# Reading a minibinder's interface with a GntR family regulator

The starting design is an 87-residue minibinder set against a bacterial GntR family transcriptional regulator. All structures and outcomes here are computed predictions about the interface, not measurements.

Target: MKHKFENAVSEQIYQYLINMILSLEMRPGDKIPEASIAQKFNISRTPIREALRDLAKDGIINTYPNRFSEVAVYDEDRVKEVGLVKICLDRMSVKLAAYYGSRAEYEKLCECAEKCYEAARRKDVLNRIKADSDYHWELCKIGKNRSLMQMEKSLLIQIEYLQAANYLQAEDSEVQYRAHMKIVEALKSGDVELGLKEITEPALEFYNLKKLPVMFYQ

Starting design: GGEAVLLESGKLSMEQVDAITEVFARHGVDDYRLRREPSKDPELLAAGRPYTVYIEPAPSQPVELTDEQYEQIEAEIYAAFAALAAR

Here is the predicted structure of the unmutated complex.
Amino acid sequence: MKHKFENAVSEQIYQYLINMILSLEMRPGDKIPEASIAQKFNISRTPIREALRDLAKDGIINTYPNRFSEVAVYDEDRVKEVGLVKICLDRMSVKLAAYYGSRAEYEKLCECAEKCYEAARRKDVLNRIKADSDYHWELCKIGKNRSLMQMEKSLLIQIEYLQAANYLQAEDSEVQYRAHMKIVEALKSGDVELGLKEITEPALEFYNLKKLPVMFYQ
Amino acid sequence: GGEAVLLESGKLSMEQVDAITEVFARHGVDDYRLRREPSKDPELLAAGRPYTVYIEPAPSQPVELTDEQYEQIEAEIYAAFAALAAR
Repeated sequence: MKHKFENAVSEQIYQYLINMILSLEMRPGDKIPEASIAQKFNISRTPIREALRDLAKDGIINTYPNRFSEVAVYDEDRVKEVGLVKICLDRMSVKLAAYYGSRAEYEKLCECAEKCYEAARRKDVLNRIKADSDYHWELCKIGKNRSLMQMEKSLLIQIEYLQAANYLQAEDSEVQYRAHMKIVEALKSGDVELGLKEITEPALEFYNLKKLPVMFYQ
Repeated sequence: GGEAVLLESGKLSMEQVDAITEVFARHGVDDYRLRREPSKDPELLAAGRPYTVYIEPAPSQPVELTDEQYEQIEAEIYAAFAALAAR
């Protein structure tokens, strides 16, 4: 989701909070310390509340009117719900990328996969999460569907949070890299079915959706 | 408009992809794409080839190729594919 650029203070607070949350300096269920933030940045609560609304729209915090806001807590069912939507959007991205994409756009995916693998090898959890998110974002962009891109951007922020907060299974870095590169191979060769398989099957495991009827994501 | 390579499934081997990349690079085309169109040819449909695959310069490429240049690119691609099949 694109943040309002004319409200630079609110955007600064958004980035501050998301960095604190993704680093687990603020953990699931923690209350957002609005007064401390206002003091730290020497600002009123208005831009803080604007940032909190944006984070709530992205699923990173829960806001309770007239009480407080907290870092979002997900139960198992909500994680599966997010996962199903993610799979469906990624499958649409693969179809569109196969139809519209160019070799140069496919090579950009390779760059993201390499950064993700390198971060994993040096045990840089946050940069691995970010690079994987970038891979899916670049894949989505190839199809040039603005509505899909808008939905994907917000969803990727949710997935980054779910990974950082340990709601999802860890992936073996070699397996992840091979899956990333198989999707690129599928796109370059025009093998849409291989691309759909490689974007779908690992995700079913990742979100614990293997028992879900296939009709829900075909 | 682009060069068409007709395959039974419309899939390319990675060796074929590399060959296409090399041919286009020799002709000054740095980026290209595969464009699938549903086939209307009854013989291709009966043979299990529901799509015609076109290999063409990417839309972002500022390339103006003549008909003769397209014919040369196509001929070079087919020659490379034939060489690969002979291996």

Below, residues numbered 98 or higher are the target's, and the rest are the binder's. The binder's first helix rests M14 and V17 on K188, and T21 on R103. Loop residues K11 and L12 meet D191 and S189. D31 and the second strand lie along S102 to A104, with R36 reaching G190. Each candidate is compared with the parent sequence, the best design so far.

## Candidate 1

Strand residue R36 hydrogen-bonds to the G190 backbone. Is the interaction likely to be reinforced by R to M at position 36?

Result: No, likely greatly undermined. Methionine rests against G190 and V192 without that bond. Losing a positive charge near acidic D191 may be the cost.

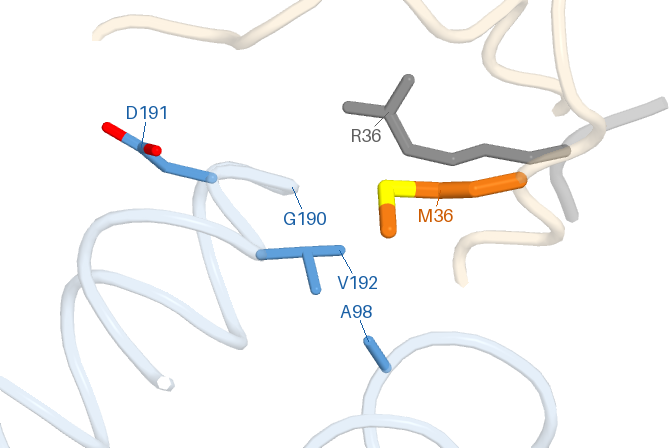
R to M at position 36 near G190, D191 and V192, with the old side chain gray, the new orange and the target blue. Only one of the repeated predictions is pictured each time, with dashes for its possible hydrogen bonds; the text follows the consensus of the predictions, so the two can differ.

## Candidate 2

Loop residue D31 hydrogen-bonds to S102 and the backbone of R103 and A104, while R36 bonds to G190. Are D to E at position 31 and R to I at position 36 likely to hurt the interaction?

Result: Yes, they likely hurt it. The binder shifts, and L12 leaves S189. E31 retains only the R103 bond, while I36 pairs its backbone with G190. Either mutation could be responsible.

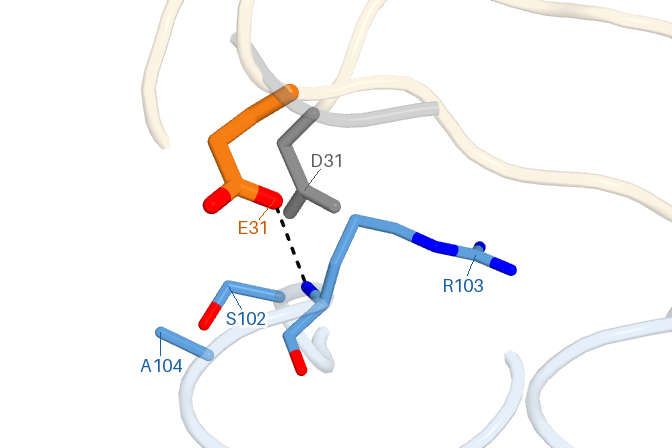
D to E at position 31 near S102, R103 and A104, with the old binder overlaid on the new pose.

## Candidate 3

D31 bonds along S102 to A104, and strand residue R33 leans on S102. In which direction do D to E at position 31 and R to K at position 33 push predicted binding?

Result: Sharply downward. Both preserve charge, yet no reliable pose emerges, so the cause is uncertain.

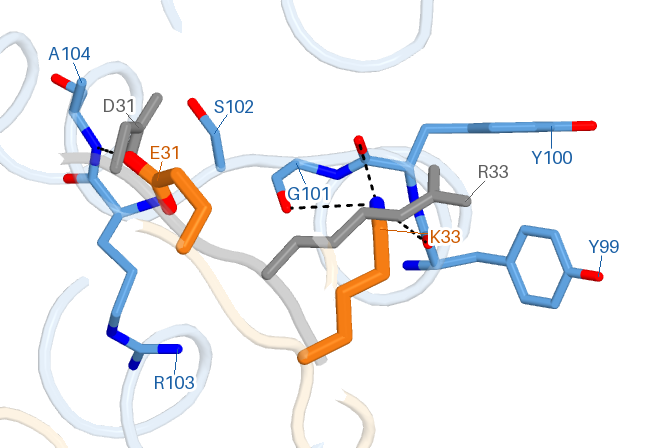
D to E at position 31 and R to K at position 33, beside Y99 to A104.

## Candidate 4

E56, in the third strand, has no lasting target contact. What is the predicted verdict on E to A at position 56?

Result: Beneficial, and this becomes the parent sequence. A56 also stays clear of the target. Elsewhere, V17 and L34 gain contact with S189 and R33 with Y100, while K11 and L12 loosen. The effect seems indirect, perhaps through removing negative charge.

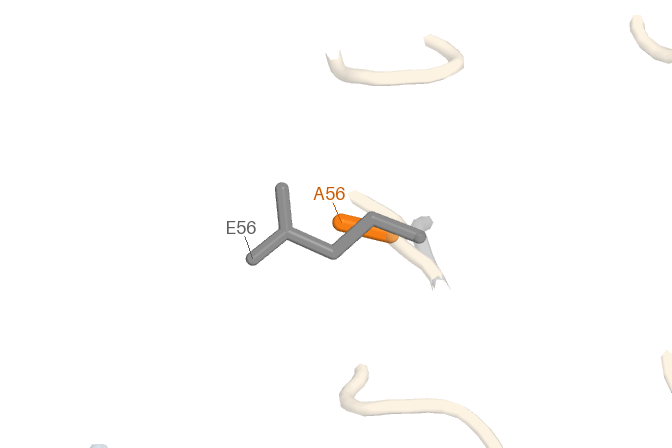
E to A at position 56, with no target residue close enough to draw.

## Candidate 5

R36 now forms salt bridges with D191 and E193, while A56 lies off the interface. Is the interaction likely to be reinforced by R to Q at position 36 with A to E at position 56?

Result: No, likely greatly undermined. Neutral Q36 bonds to the S189 backbone but cannot form salt bridges. The previous gain is also reversed, so both mutations may contribute.

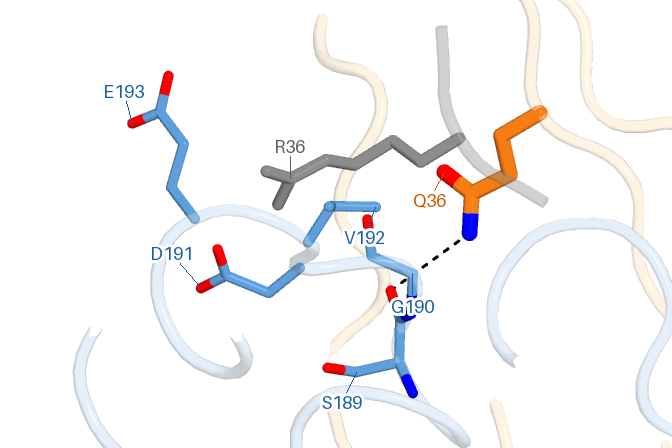
R to Q at position 36, beside S189 to E193.

## Candidate 6

Helix residue T21 hydrogen-bonds to R103, and D31 bonds along S102 to A104. Are T to E at position 21 and D to W at position 31 likely to hurt the interaction?

Result: Yes, they likely hurt it badly. The model cannot place this candidate with confidence. Bulky tryptophan may suit aspartate's polar niche poorly, but neither mutation is isolated.

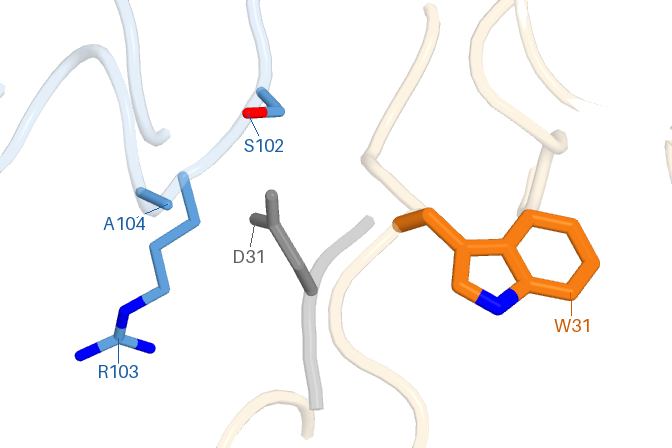
D to W at position 31 near S102, R103 and A104, overlaid on the earlier design's pose.

## Candidate 7

Helix residue M14 lies against E185 and K188, and R36 pairs with D191 and E193. In which direction do M to Q at position 14 and R to N at position 36 push predicted binding?

Result: Downward. Q14 holds no steady contact, and N36 merely rests on G190. Lost nonpolar packing, lost charge or both could explain it.

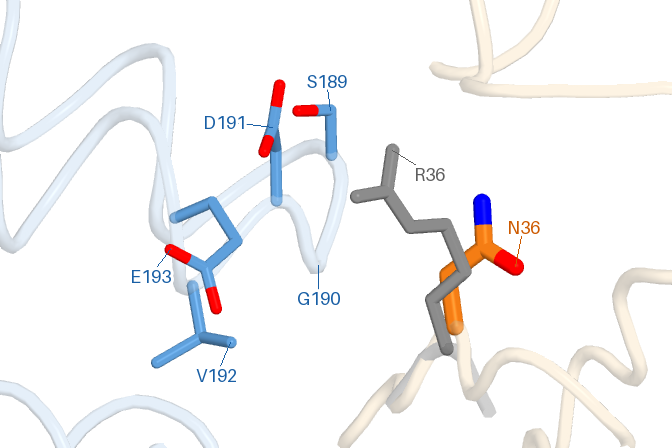
R to N at position 36, beside S189 to E193.

## Candidate 8

Neither loop residue S39 nor strand residue Y54 holds a target contact. What is the predicted verdict on S to T at position 39 with Y to R at position 54?

Result: Beneficial, and both join the parent sequence. Neither new residue engages the target. R35 gains a bond to the Y99 backbone and K11 settles back against D191, although R36 loses its salt bridges. The contacts do not show which mutation helps.

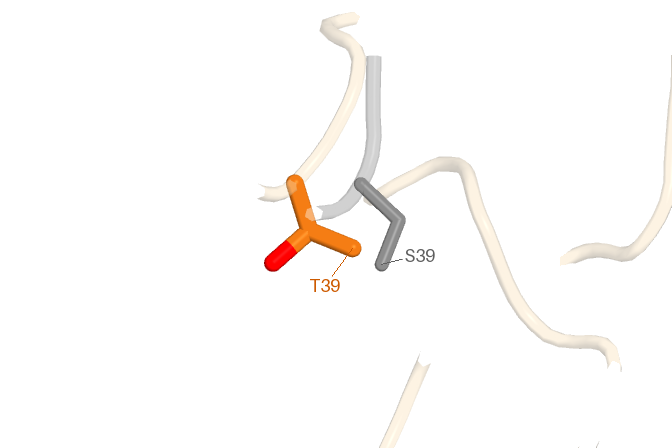
S to T at position 39, with no target residue near enough to show.

## Candidate 9

D31 still bonds to S102, R103 and A104. Is the interaction likely to be reinforced by D to E at position 31 alone?

Result: No, likely greatly undermined. E31 keeps the backbone bonds but loses S102, and helix residues D18 and T21 lose their hold on R103. With charge unchanged, the extra length probably spoils the fit.

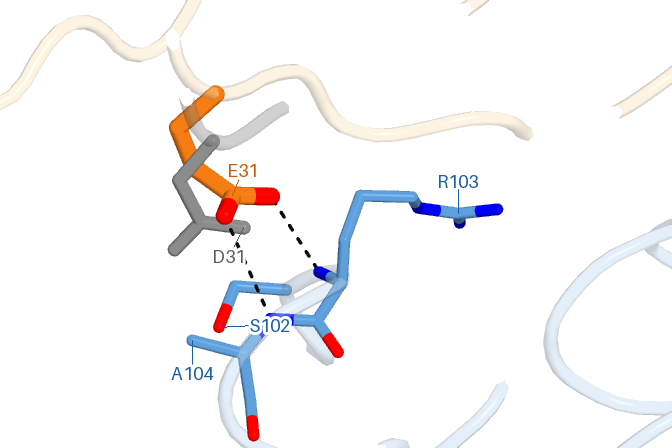
D to E at position 31, beside S102, R103 and A104.

## Candidate 10

Helix residue V17 nestles against K188 and S189. Is V to I at position 17 likely to hurt the interaction?

Result: Yes, it likely hurts it. Isoleucine touches the same residues, so contacts alone offer no explanation. There may be little room for an extra carbon.

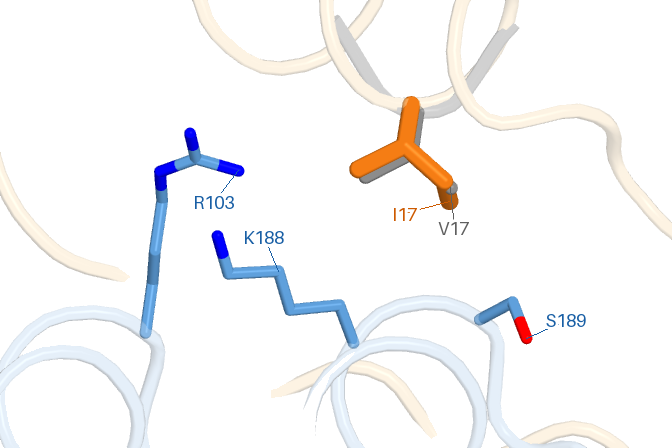
V to I at position 17, beside R103, K188 and S189.

## Candidate 11

Helix residue D18 forms a salt bridge with R103. In which direction does D to I at position 18 push predicted binding?

Result: Sharply downward, with no trustworthy pose. Isoleucine cannot balance R103's charge, which suggests the pairing matters.

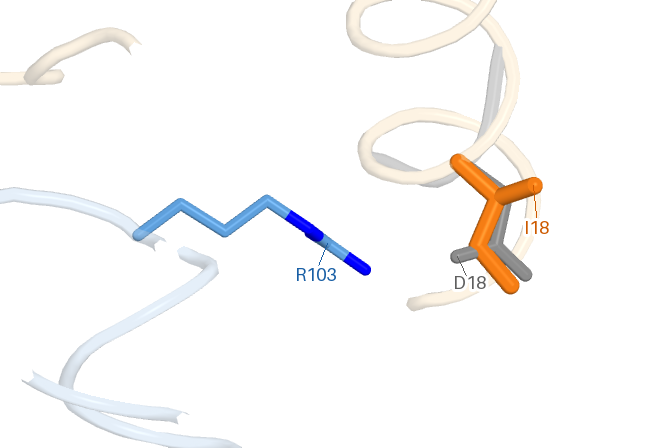
D to I at position 18 near R103, overlaid on the earlier design's pose.

## Candidate 12

Strand residue R35 lies against Y99 and hydrogen-bonds to its backbone. What is the predicted verdict on R to L at position 35?

Result: Detrimental. Leucine still touches Y99, but its side chain cannot donate the bond, the probable cause.

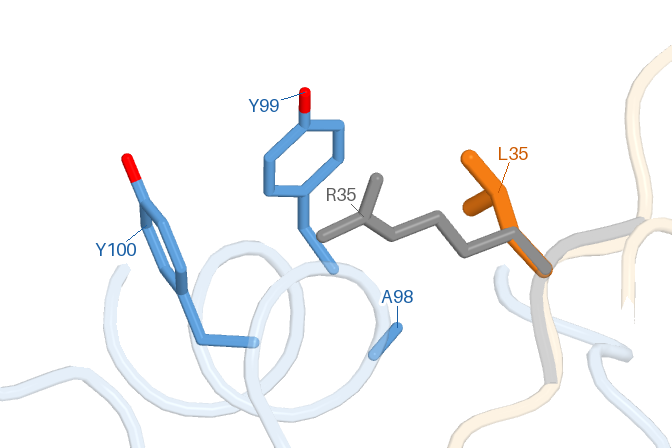
R to L at position 35, beside A98, Y99 and Y100.

## Candidate 13

R36 now just rests on G190, and A56 remains off the interface. Is the interaction likely to be reinforced by R to M at position 36 with A to S at position 56?

Result: No, likely greatly undermined. M36 also rests on G190 and S56 engages nothing, leaving the drop unexplained by contacts. Arginine's charge may matter even without a salt bridge, though serine could contribute.

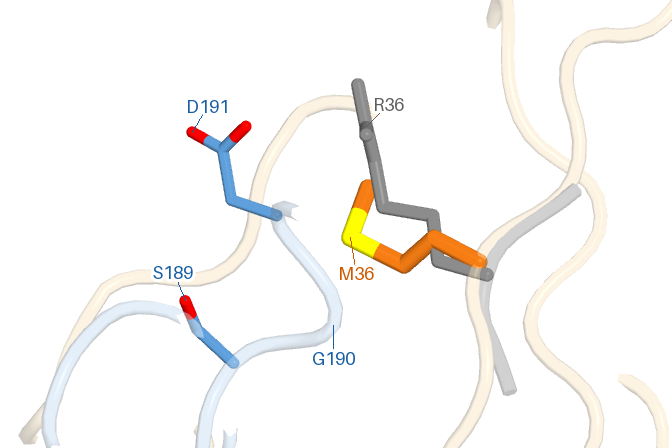
R to M at position 36, beside S189, G190 and D191.

## Candidate 14

R35 bonds to Y99, and R36 touches G190. Are R to Y at position 35 and R to N at position 36 likely to hurt the interaction?

Result: Yes, they likely hurt it badly. Y35 touches Y99 without the bond. New hydrogen bonds from N36 to G190, L12 to S189 and Y32 to R103 apparently cannot make up for losing both arginines.

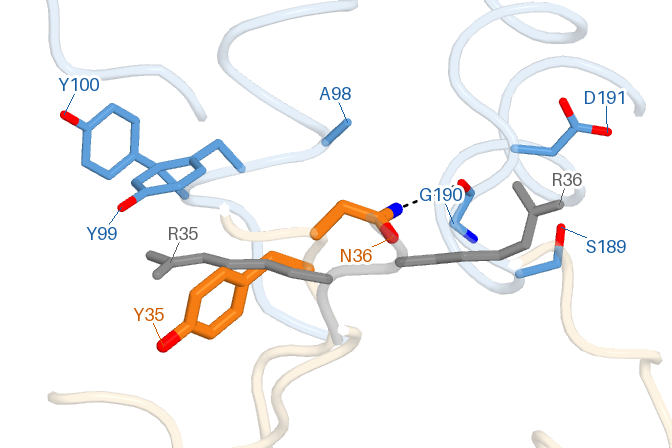
R to Y at position 35 and R to N at position 36, near Y99 and G190.

## Candidate 15

Strand residue L34 only grazes A98, K188, S189 and G190. In which direction does L to V at position 34 push predicted binding?

Result: Sharply downward. Valine brushes just A98 and K188, although L12 gains contact with S189 and R36 a bond to G190. Leucine may fill space or support the strand in ways its light contacts conceal.

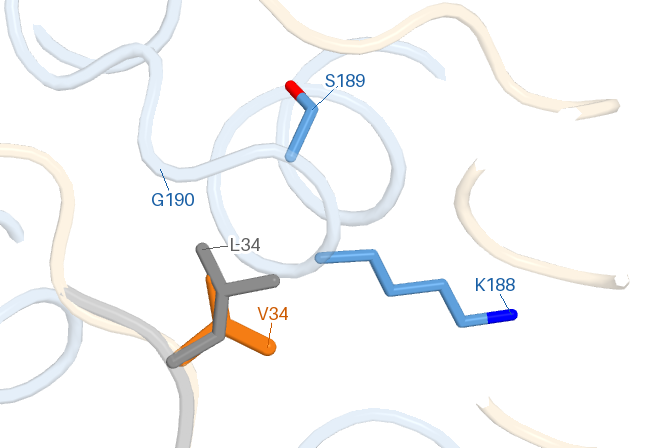
L to V at position 34, beside K188, S189 and G190.

## What this target wants

Candidate 8 is the best overall, carrying E to A at position 56, S to T at position 39 and Y to R at position 54. Its interface is confidently modelled and predicted to be far better than the start's.

Final design: GGEAVLLESGKLSMEQVDAITEVFARHGVDDYRLRREPTKDPELLAAGRPYTVRIAPAPSQPVELTDEQYEQIEAEIYAAFAALAAR

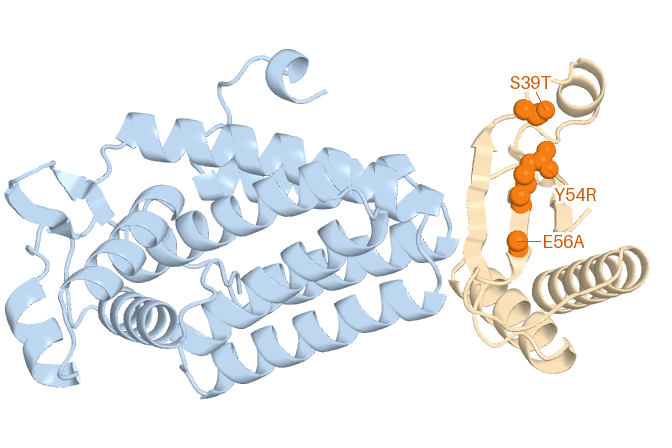
The final complex, target pale blue and binder pale orange, with changed side chains as orange spheres.

Around the target's R103, the predictions favor short acidic side chains: D18 for the salt bridge and D31 for hydrogen bonds along S102 to A104. T21 and Y32 also hold R103. Near K188 they favor valine at position 17 and leucine at position 34, alongside M14. They favor arginine at position 35, bonding to Y99, and at position 36, near the acidic loop where K11 pairs with D191.

The predictions argue against lengthening D31, enlarging V17, shortening L34, or removing the charge at positions 18, 35 or 36. The predicted gains come from positions outside the interface, with the contacting side chains left intact.